The target is the uncharacterized 12.7 kDa protein in the trpE 5' region of Spirochaeta aurantia.

Target sequence: MATDASYAAFVVDQAGPRLRVRVGRMFGEYALYVDEKVVGFLCDNRTLLKPTDAGREFFENPEIGHPYPGAKDYWVADDVVEEAPRFQDLLRVTAAALPAPKPRKAKTKTPGAQP

Starting minibinder sequence: QSLAFLNFDYMEQSIVDFYEGKQKELEAEFNAKSAGASPAERARYLAEYDRKLAALDAEVLRRLHEAQKKAQQ

A model of the two together, with the target as the first chain:
Amino acid sequence: MATDASYAAFVVDQAGPRLRVRVGRMFGEYALYVDEKVVGFLCDNRTLLKPTDAGREFFENPEIGHPYPGAKDYWVADDVVEEAPRFQDLLRVTAAALPAPKPRKAKTKTPGAQP
Amino acid sequence: QSLAFLNFDYMEQSIVDFYEGKQKELEAEFNAKSAGASPAERARYLAEYDRKLAALDAEVLRRLHEAQKKAQQ
């Protein structure tokens, strides 16, 4: 299936002006970025977010989705997306739990330890 | 968060970024070739674009599955 550009625009609008949020195309779906980190995917007009310990408390009984064949479990966040302030907090804590992307230049010399 | 989860997230991010870059390159190639093209030429270039995109999709899925297997080790 695919995700409508209008749905992707809606999700970005719900993320508000304070976060650095964008989408990138992926298999006729979208990858969802916060601060250039992939925090999840938009698939079949639904929002799938990477599960993190910090994000778990935003869900009572998270529905599981898979953004591509064979993917690990992701949390379906459609209910959270409808509540913009709650969605924004979830995006913030999710991005904070993920590793920084590779810098523009080749391998960085920063210490390589993961959080 | 375990190191295995963080490592997979890093690899997944890398692969997704690769896809975005390549998809944009393929789209730009198609747009450039199609500028001023006849309907028959445009149809040929669109078919070429579709084939390349399908090949890209398959390669990226393979890399994602490979990254998941490595993260399980």

All structures and outcomes are computed predictions, without experimental confirmation.

## Candidate 1

The binder changes leucine 6 to phenylalanine, glutamine 13 to asparagine and aspartate 17 to asparagine. In the starting design, the first reference, Leu6 grazes target Ala97 and Pro99, Gln13 hydrogen-bonds to the target backbone at Glu36 and Val38, and Asp17 to target Tyr33.

These replacements yield a binder predicted to match the reference, which stays. Asn13 keeps the Val38 bond, while positions 6 and 17 make little contact.

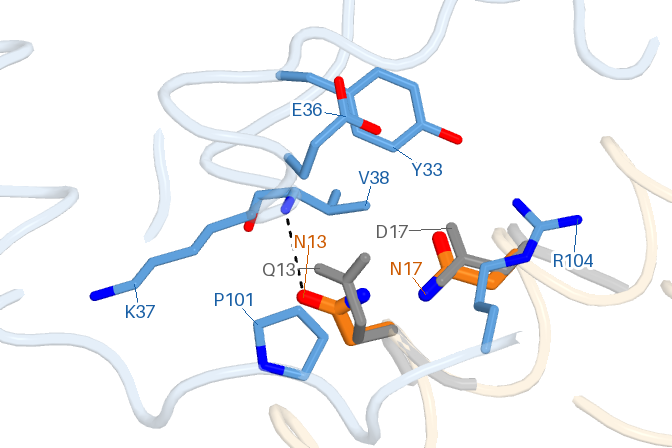
Glutamine 13 and aspartate 17 to asparagine near target Tyr33, Glu36 and Val38, with old side chains gray, new ones orange and target residues blue. In every panel, a dashed line is a polar contact in that particular model; the discussion ignores those that don't recur across predictions.

## Candidate 2

Binder glutamine 13 changes to asparagine alone. Besides its backbone bonds, the glutamine rests against target Lys37, Val38 and Pro101.

The modelled association seems to improve, and this becomes the reference. Asn13 keeps the Glu36 and Val38 bonds with a shorter side chain, possibly sacrificing less flexibility on binding. The other replacements in candidate 1 apparently offset this benefit.

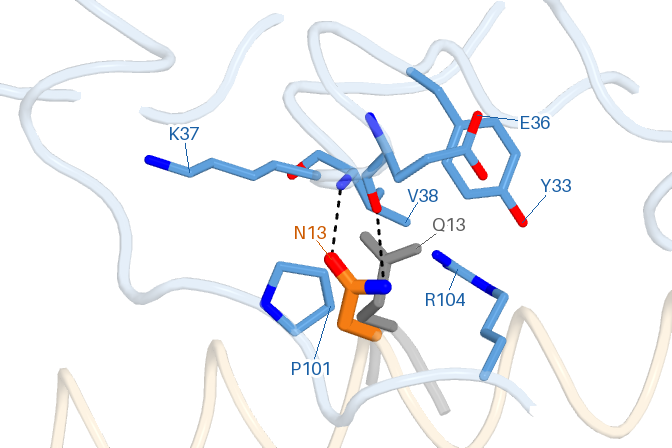
Glutamine 13 to asparagine beside target Glu36, Lys37 and Val38.

## Candidate 3

The binder changes asparagine 13 back to glutamine and valine 16 to methionine. Asn13 bonds to the target backbone, and Val16 sits against target Met26, Val38 and Phe41.

With both in place, predicted binding is weaker than for the reference. Gln13 keeps the backbone bonds, but Met16 loses Phe41. The reversal alone could explain the decline, so methionine's effect is uncertain.

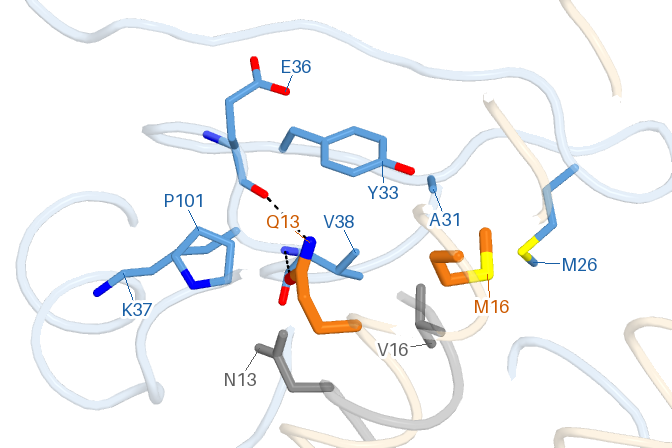
Asparagine 13 to glutamine and valine 16 to methionine near target Met26 and Val38.

## Candidate 4

Binder tyrosine 19 changes to tryptophan. The tyrosine lies against target Arg25, Met26 and Phe27 and hydrogen-bonds to the Phe27 backbone.

This is a predicted downgrade. Trp19 touches the same residues without the hydrogen bond, suggesting that the tyrosine hydroxyl matters.

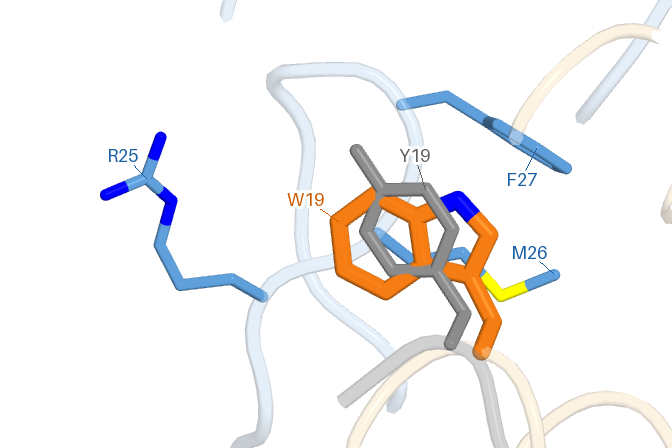
Tyrosine 19 to tryptophan beside target Arg25, Met26 and Phe27.

## Candidate 5

Binder asparagine 13, bonded to the target backbone at Glu36 and Val38, changes to leucine.

The replacement is predicted to yield a far looser binder. Leu13 touches only target Pro101. Leucine is similar in size to asparagine, but its side chain cannot hydrogen-bond, which probably explains the loss.

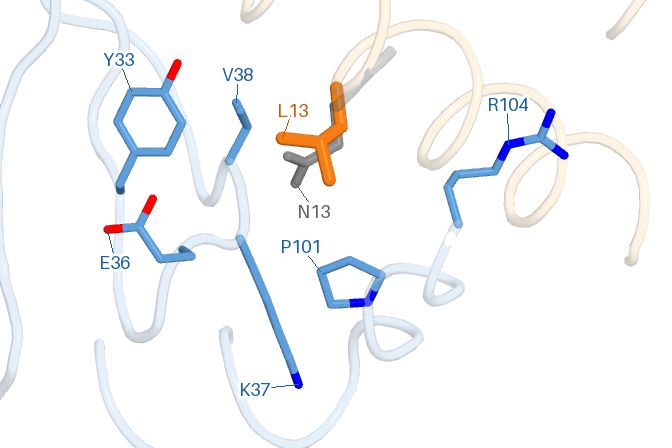
Asparagine 13 to leucine near target Glu36, Val38 and Pro101.

## Candidate 6

Histidine 65, on the binder's second helix and without steady target contact in the reference, changes to leucine.

The computed association seems to deteriorate. Leu65 gains contact with target Tyr68 and Pro69, while binder Phe8 and Asp9 lose some packing. The contacts offer no clear cause.

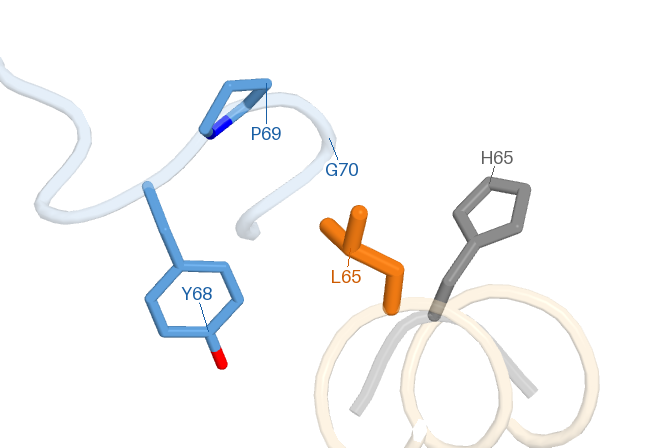
Histidine 65 to leucine beside target Tyr68, Pro69 and Gly70.

## Candidate 7

The binder changes phenylalanine 8 to methionine and aspartate 9 to glutamine. Phe8 leans on target Lys72, and Asp9 forms salt bridges with target Lys50 and Lys72.

With both in place, predicted binding is stronger, and this becomes the reference. Met8 only brushes target Tyr68. Gln9 hydrogen-bonds to Lys50 and stays against target Leu98 and Pro99, while binder Gln1 gains target Thr52 and Asp53. A charge at position 9 appears dispensable, though neither replacement can be credited separately.

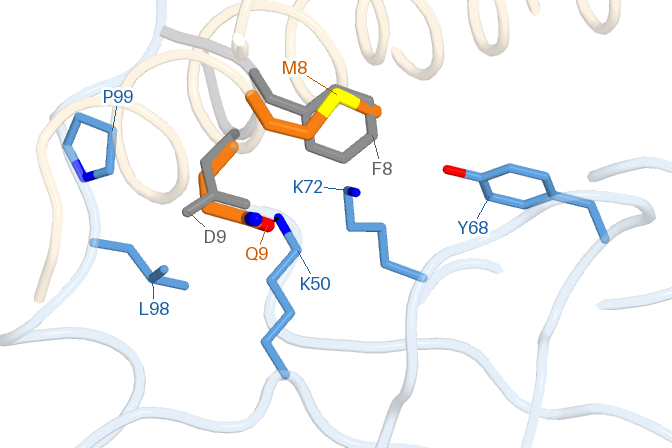
Phenylalanine 8 to methionine and aspartate 9 to glutamine near target Lys50, Tyr68 and Lys72.

## Candidate 8

The binder changes asparagine 13 to isoleucine and aspartate 17 to serine. In the reference, these hydrogen-bond to the target's Val38 backbone and Tyr33, respectively.

The pair is a large predicted downgrade, and the binder cannot be placed reliably. Losing the position 13 amide is a plausible cause, as with leucine, but serine may contribute.

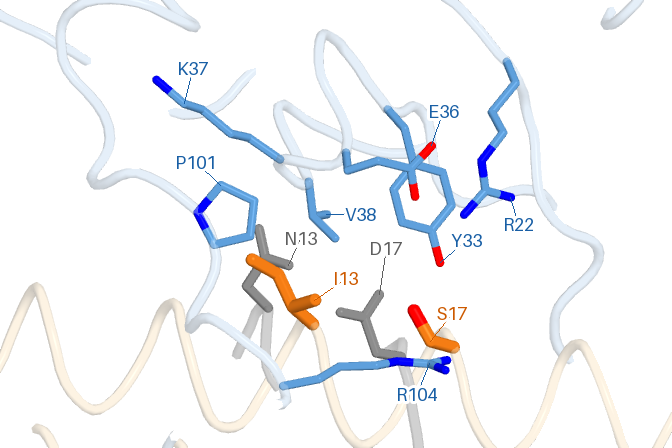
Asparagine 13 to isoleucine and aspartate 17 to serine, with target Tyr33 and Val38.

## Candidate 9

Binder asparagine 13, bonded to the target's Val38 backbone, changes to aspartate.

This yields a far looser binder in the prediction. The binder docks differently, and Asp13 has no stable contact. Aspartate keeps asparagine's shape but lacks its hydrogen-bond donor, and its charge probably suits neither backbone carbonyls nor target Glu36.

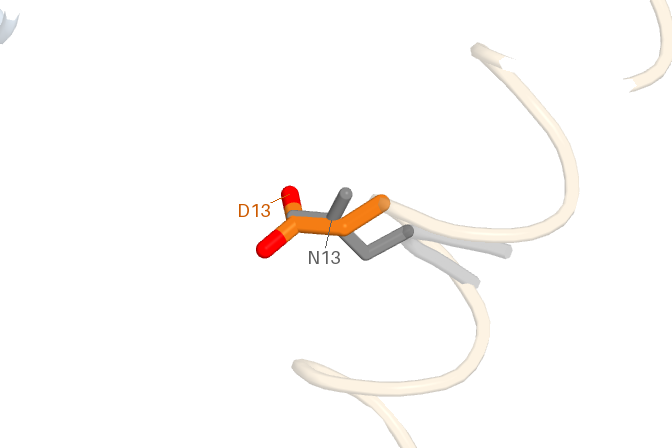
Asparagine 13 to aspartate, with the old binder laid onto the new pose and no target residue near enough to draw.

## Candidate 10

The binder changes phenylalanine 5 to glutamine, glutamine 23 to serine and glutamate 27 to serine. Phe5 covers target Pro51, Thr52 and Leu98, Gln23 grazes target Arg25, and Glu27 has no steady partner.

The modelled association seems to deteriorate sharply. Gln5 only skims target Lys72, and neither serine holds a contact. Lost aromatic packing is the likeliest reason, although it is not isolated.

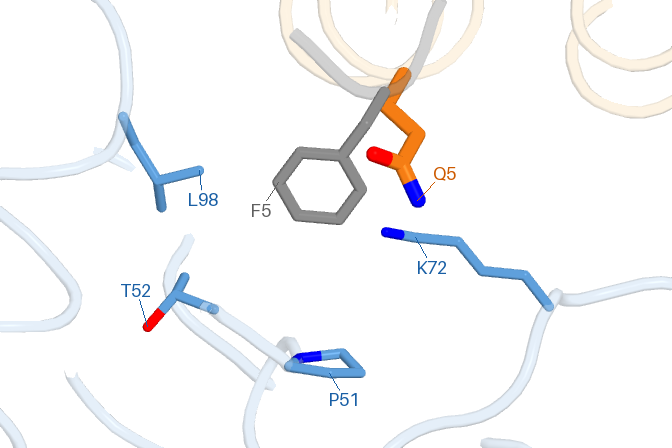
Phenylalanine 5 to glutamine near target Pro51, Thr52, Lys72 and Leu98.

## Candidate 11

The binder changes tyrosine 19 to asparagine and leucine 64 to valine. The original residues meet target Phe27 from separate helices.

With both in place, predicted binding is far weaker than for the reference, and no dependable arrangement emerges. The smaller side chains may leave Phe27 poorly covered.

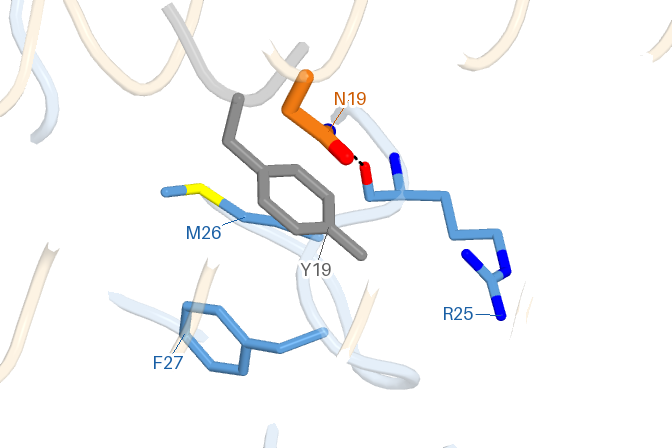
Tyrosine 19 to asparagine, with target Arg25, Met26 and Phe27.

## Candidate 12

The binder changes phenylalanine 5 to glutamine and leucine 64 to isoleucine. Phe5 contacts target Pro51, Thr52 and Leu98, and Leu64 contacts target Phe27 and Tyr68.

This is a large computed downgrade that leaves the binder's position uncertain. Gln5, shared with candidate 10, is suspect, but isoleucine's different branching could also matter.

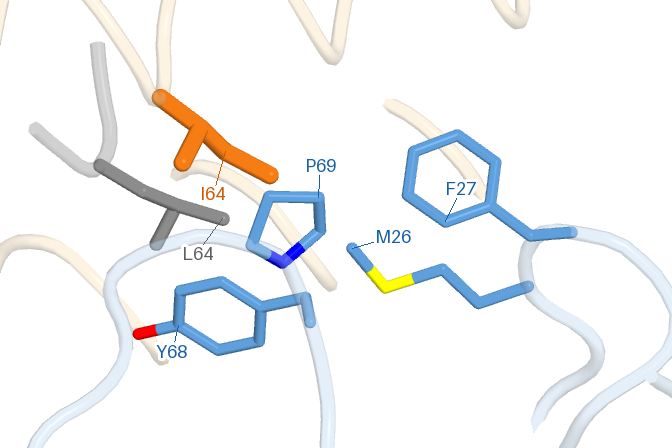
Leucine 64 to isoleucine, with target Phe27 and Tyr68.

## Candidate 13

The binder changes serine 14 to glutamine, aspartate 17 to tyrosine and glycine 21 to glutamine. Ser14 just reaches target Lys102, Asp17 bonds to target Tyr33, and Gly21 has no steady contact.

Together they yield a binder predicted to be tighter, which becomes the reference. Gln14 lies along Lys102 and Tyr17 against target Arg104, while Gln21 stays free. Added packing on this target loop may help, as may a helix stabilized by removing glycine.

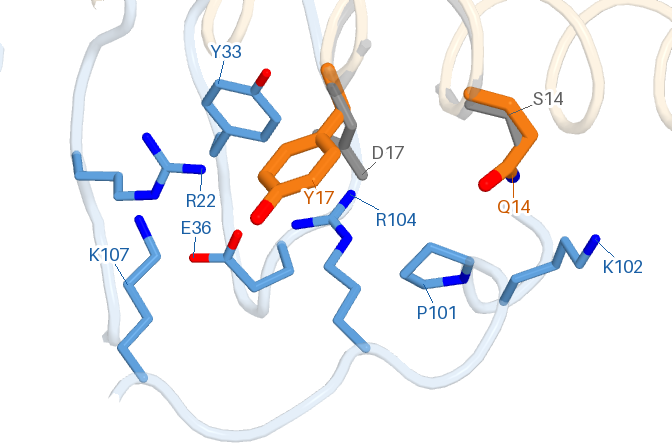
Serine 14 to glutamine and aspartate 17 to tyrosine near target Tyr33, Lys102 and Arg104.

## Candidate 14

The binder changes glutamate 20 to tyrosine and glutamine 23 to glutamate. Glu20 forms a salt bridge with target Arg22 and a hydrogen bond with target Tyr33, and Gln23 touches target Arg25.

The predicted association seems to deteriorate greatly. Tyr20 retains only packing against target Gly24, and Glu23 disengages. The lost polar bonds of Glu20 are a likely cause.

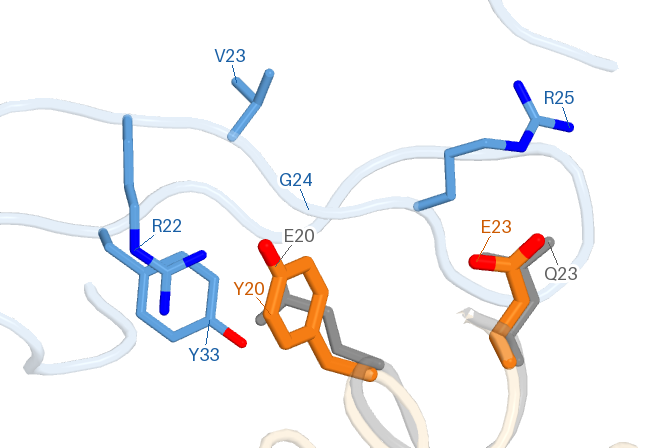
Glutamate 20 to tyrosine and glutamine 23 to glutamate near target Arg22, Arg25 and Tyr33.

## Candidate 15

Binder tyrosine 17, which rests on target Arg104, changes to glutamate.

With this in place, computed binding is weaker than for the reference. Glu17 forms a salt bridge with Arg104 and touches target Tyr33, but sits near target Glu36. Repulsion there and loss of the ring may outweigh the bridge.

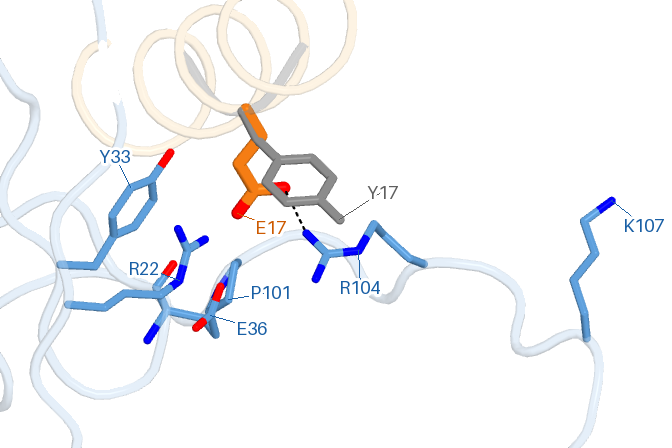
Tyrosine 17 to glutamate near target Tyr33, Glu36 and Arg104.

## Candidate 16

Binder glutamate 20, partner of target Arg22 and Tyr33, changes to tyrosine alone.

This is a large predicted downgrade. Tyr20 scarcely reaches Arg22, and binder Asn13, Gln14 and Tyr17 also lose contacts. A bulky neutral ring apparently cannot stand in for the carboxylate, which could also account for candidate 14.

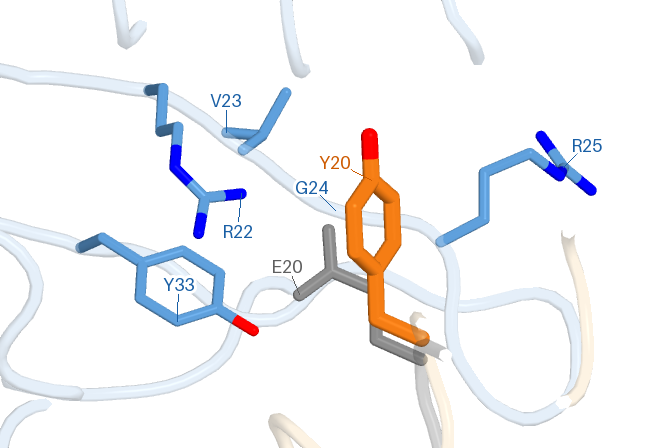
Glutamate 20 to tyrosine near target Arg22, Gly24 and Tyr33.

## Candidate 17

The binder changes phenylalanine 5 to leucine and glutamine 21 to threonine. Phe5 lies against target Thr52 and Leu98, and Gln21 has no steady partner.

The pair is predicted to yield a looser binder. Leu5 contacts target Lys72 instead, and Thr21 stays free. Hydrophobicity alone may not suffice at position 5, although threonine could also weaken the helix.

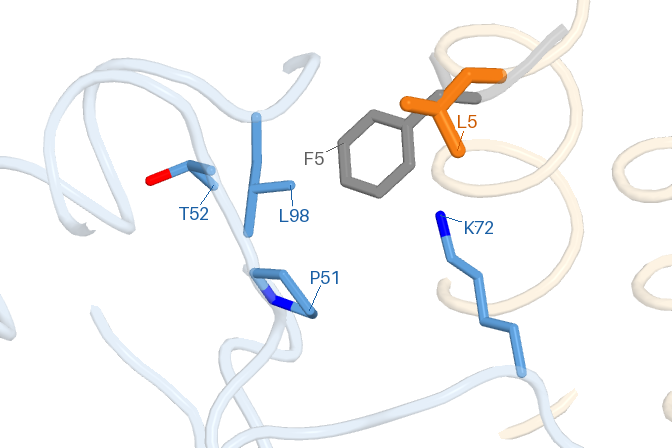
Phenylalanine 5 to leucine near target Thr52, Lys72 and Leu98.

## What the predictions favor

Candidate 13 is the best design, with a confidently modelled interface and far better predicted binding than the start. It carries forward Met8, Gln9, Asn13, Gln14, Tyr17 and Gln21.

Final sequence: QSLAFLNMQYMENQIVYFYEQKQKELEAEFNAKSAGASPAERARYLAEYDRKLAALDAEVLRRLHEAQKKAQQ

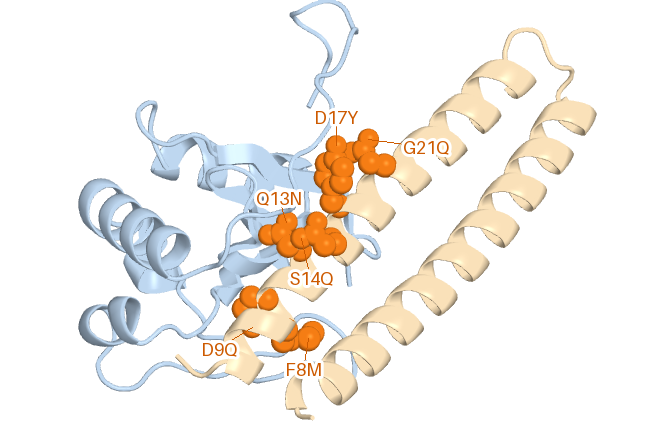
The final complex, with the target pale blue, the binder pale orange and side chains that differ from the start as orange spheres.

The predictions favor precise polar contacts along the binder's first helix: a short amide at 13 for the target backbone at Glu36 and Val38, glutamate at 20 for target Arg22 and Tyr33, and tyrosine at 19 for the target's Phe27 backbone. Binder Glu12, never varied, engages target Lys50, Tyr68 and Tyr74.

Packing surrounds these bonds. At binder position 17, tyrosine is favored over glutamate against target Arg104. Evidence from combined replacements alone supports binder Phe5 against target Thr52 and Leu98, Val16 against target Met26, Val38 and Phe41, Leu64 against target Phe27 and Tyr68, and glutamines 9 and 14 beside target Lys50 and Lys102.

The predictions disfavor hydrophobic or acidic residues at binder position 13, tyrosine at 20, tryptophan at 19, leucine at 65 and, less certainly, removal of the ring at 5.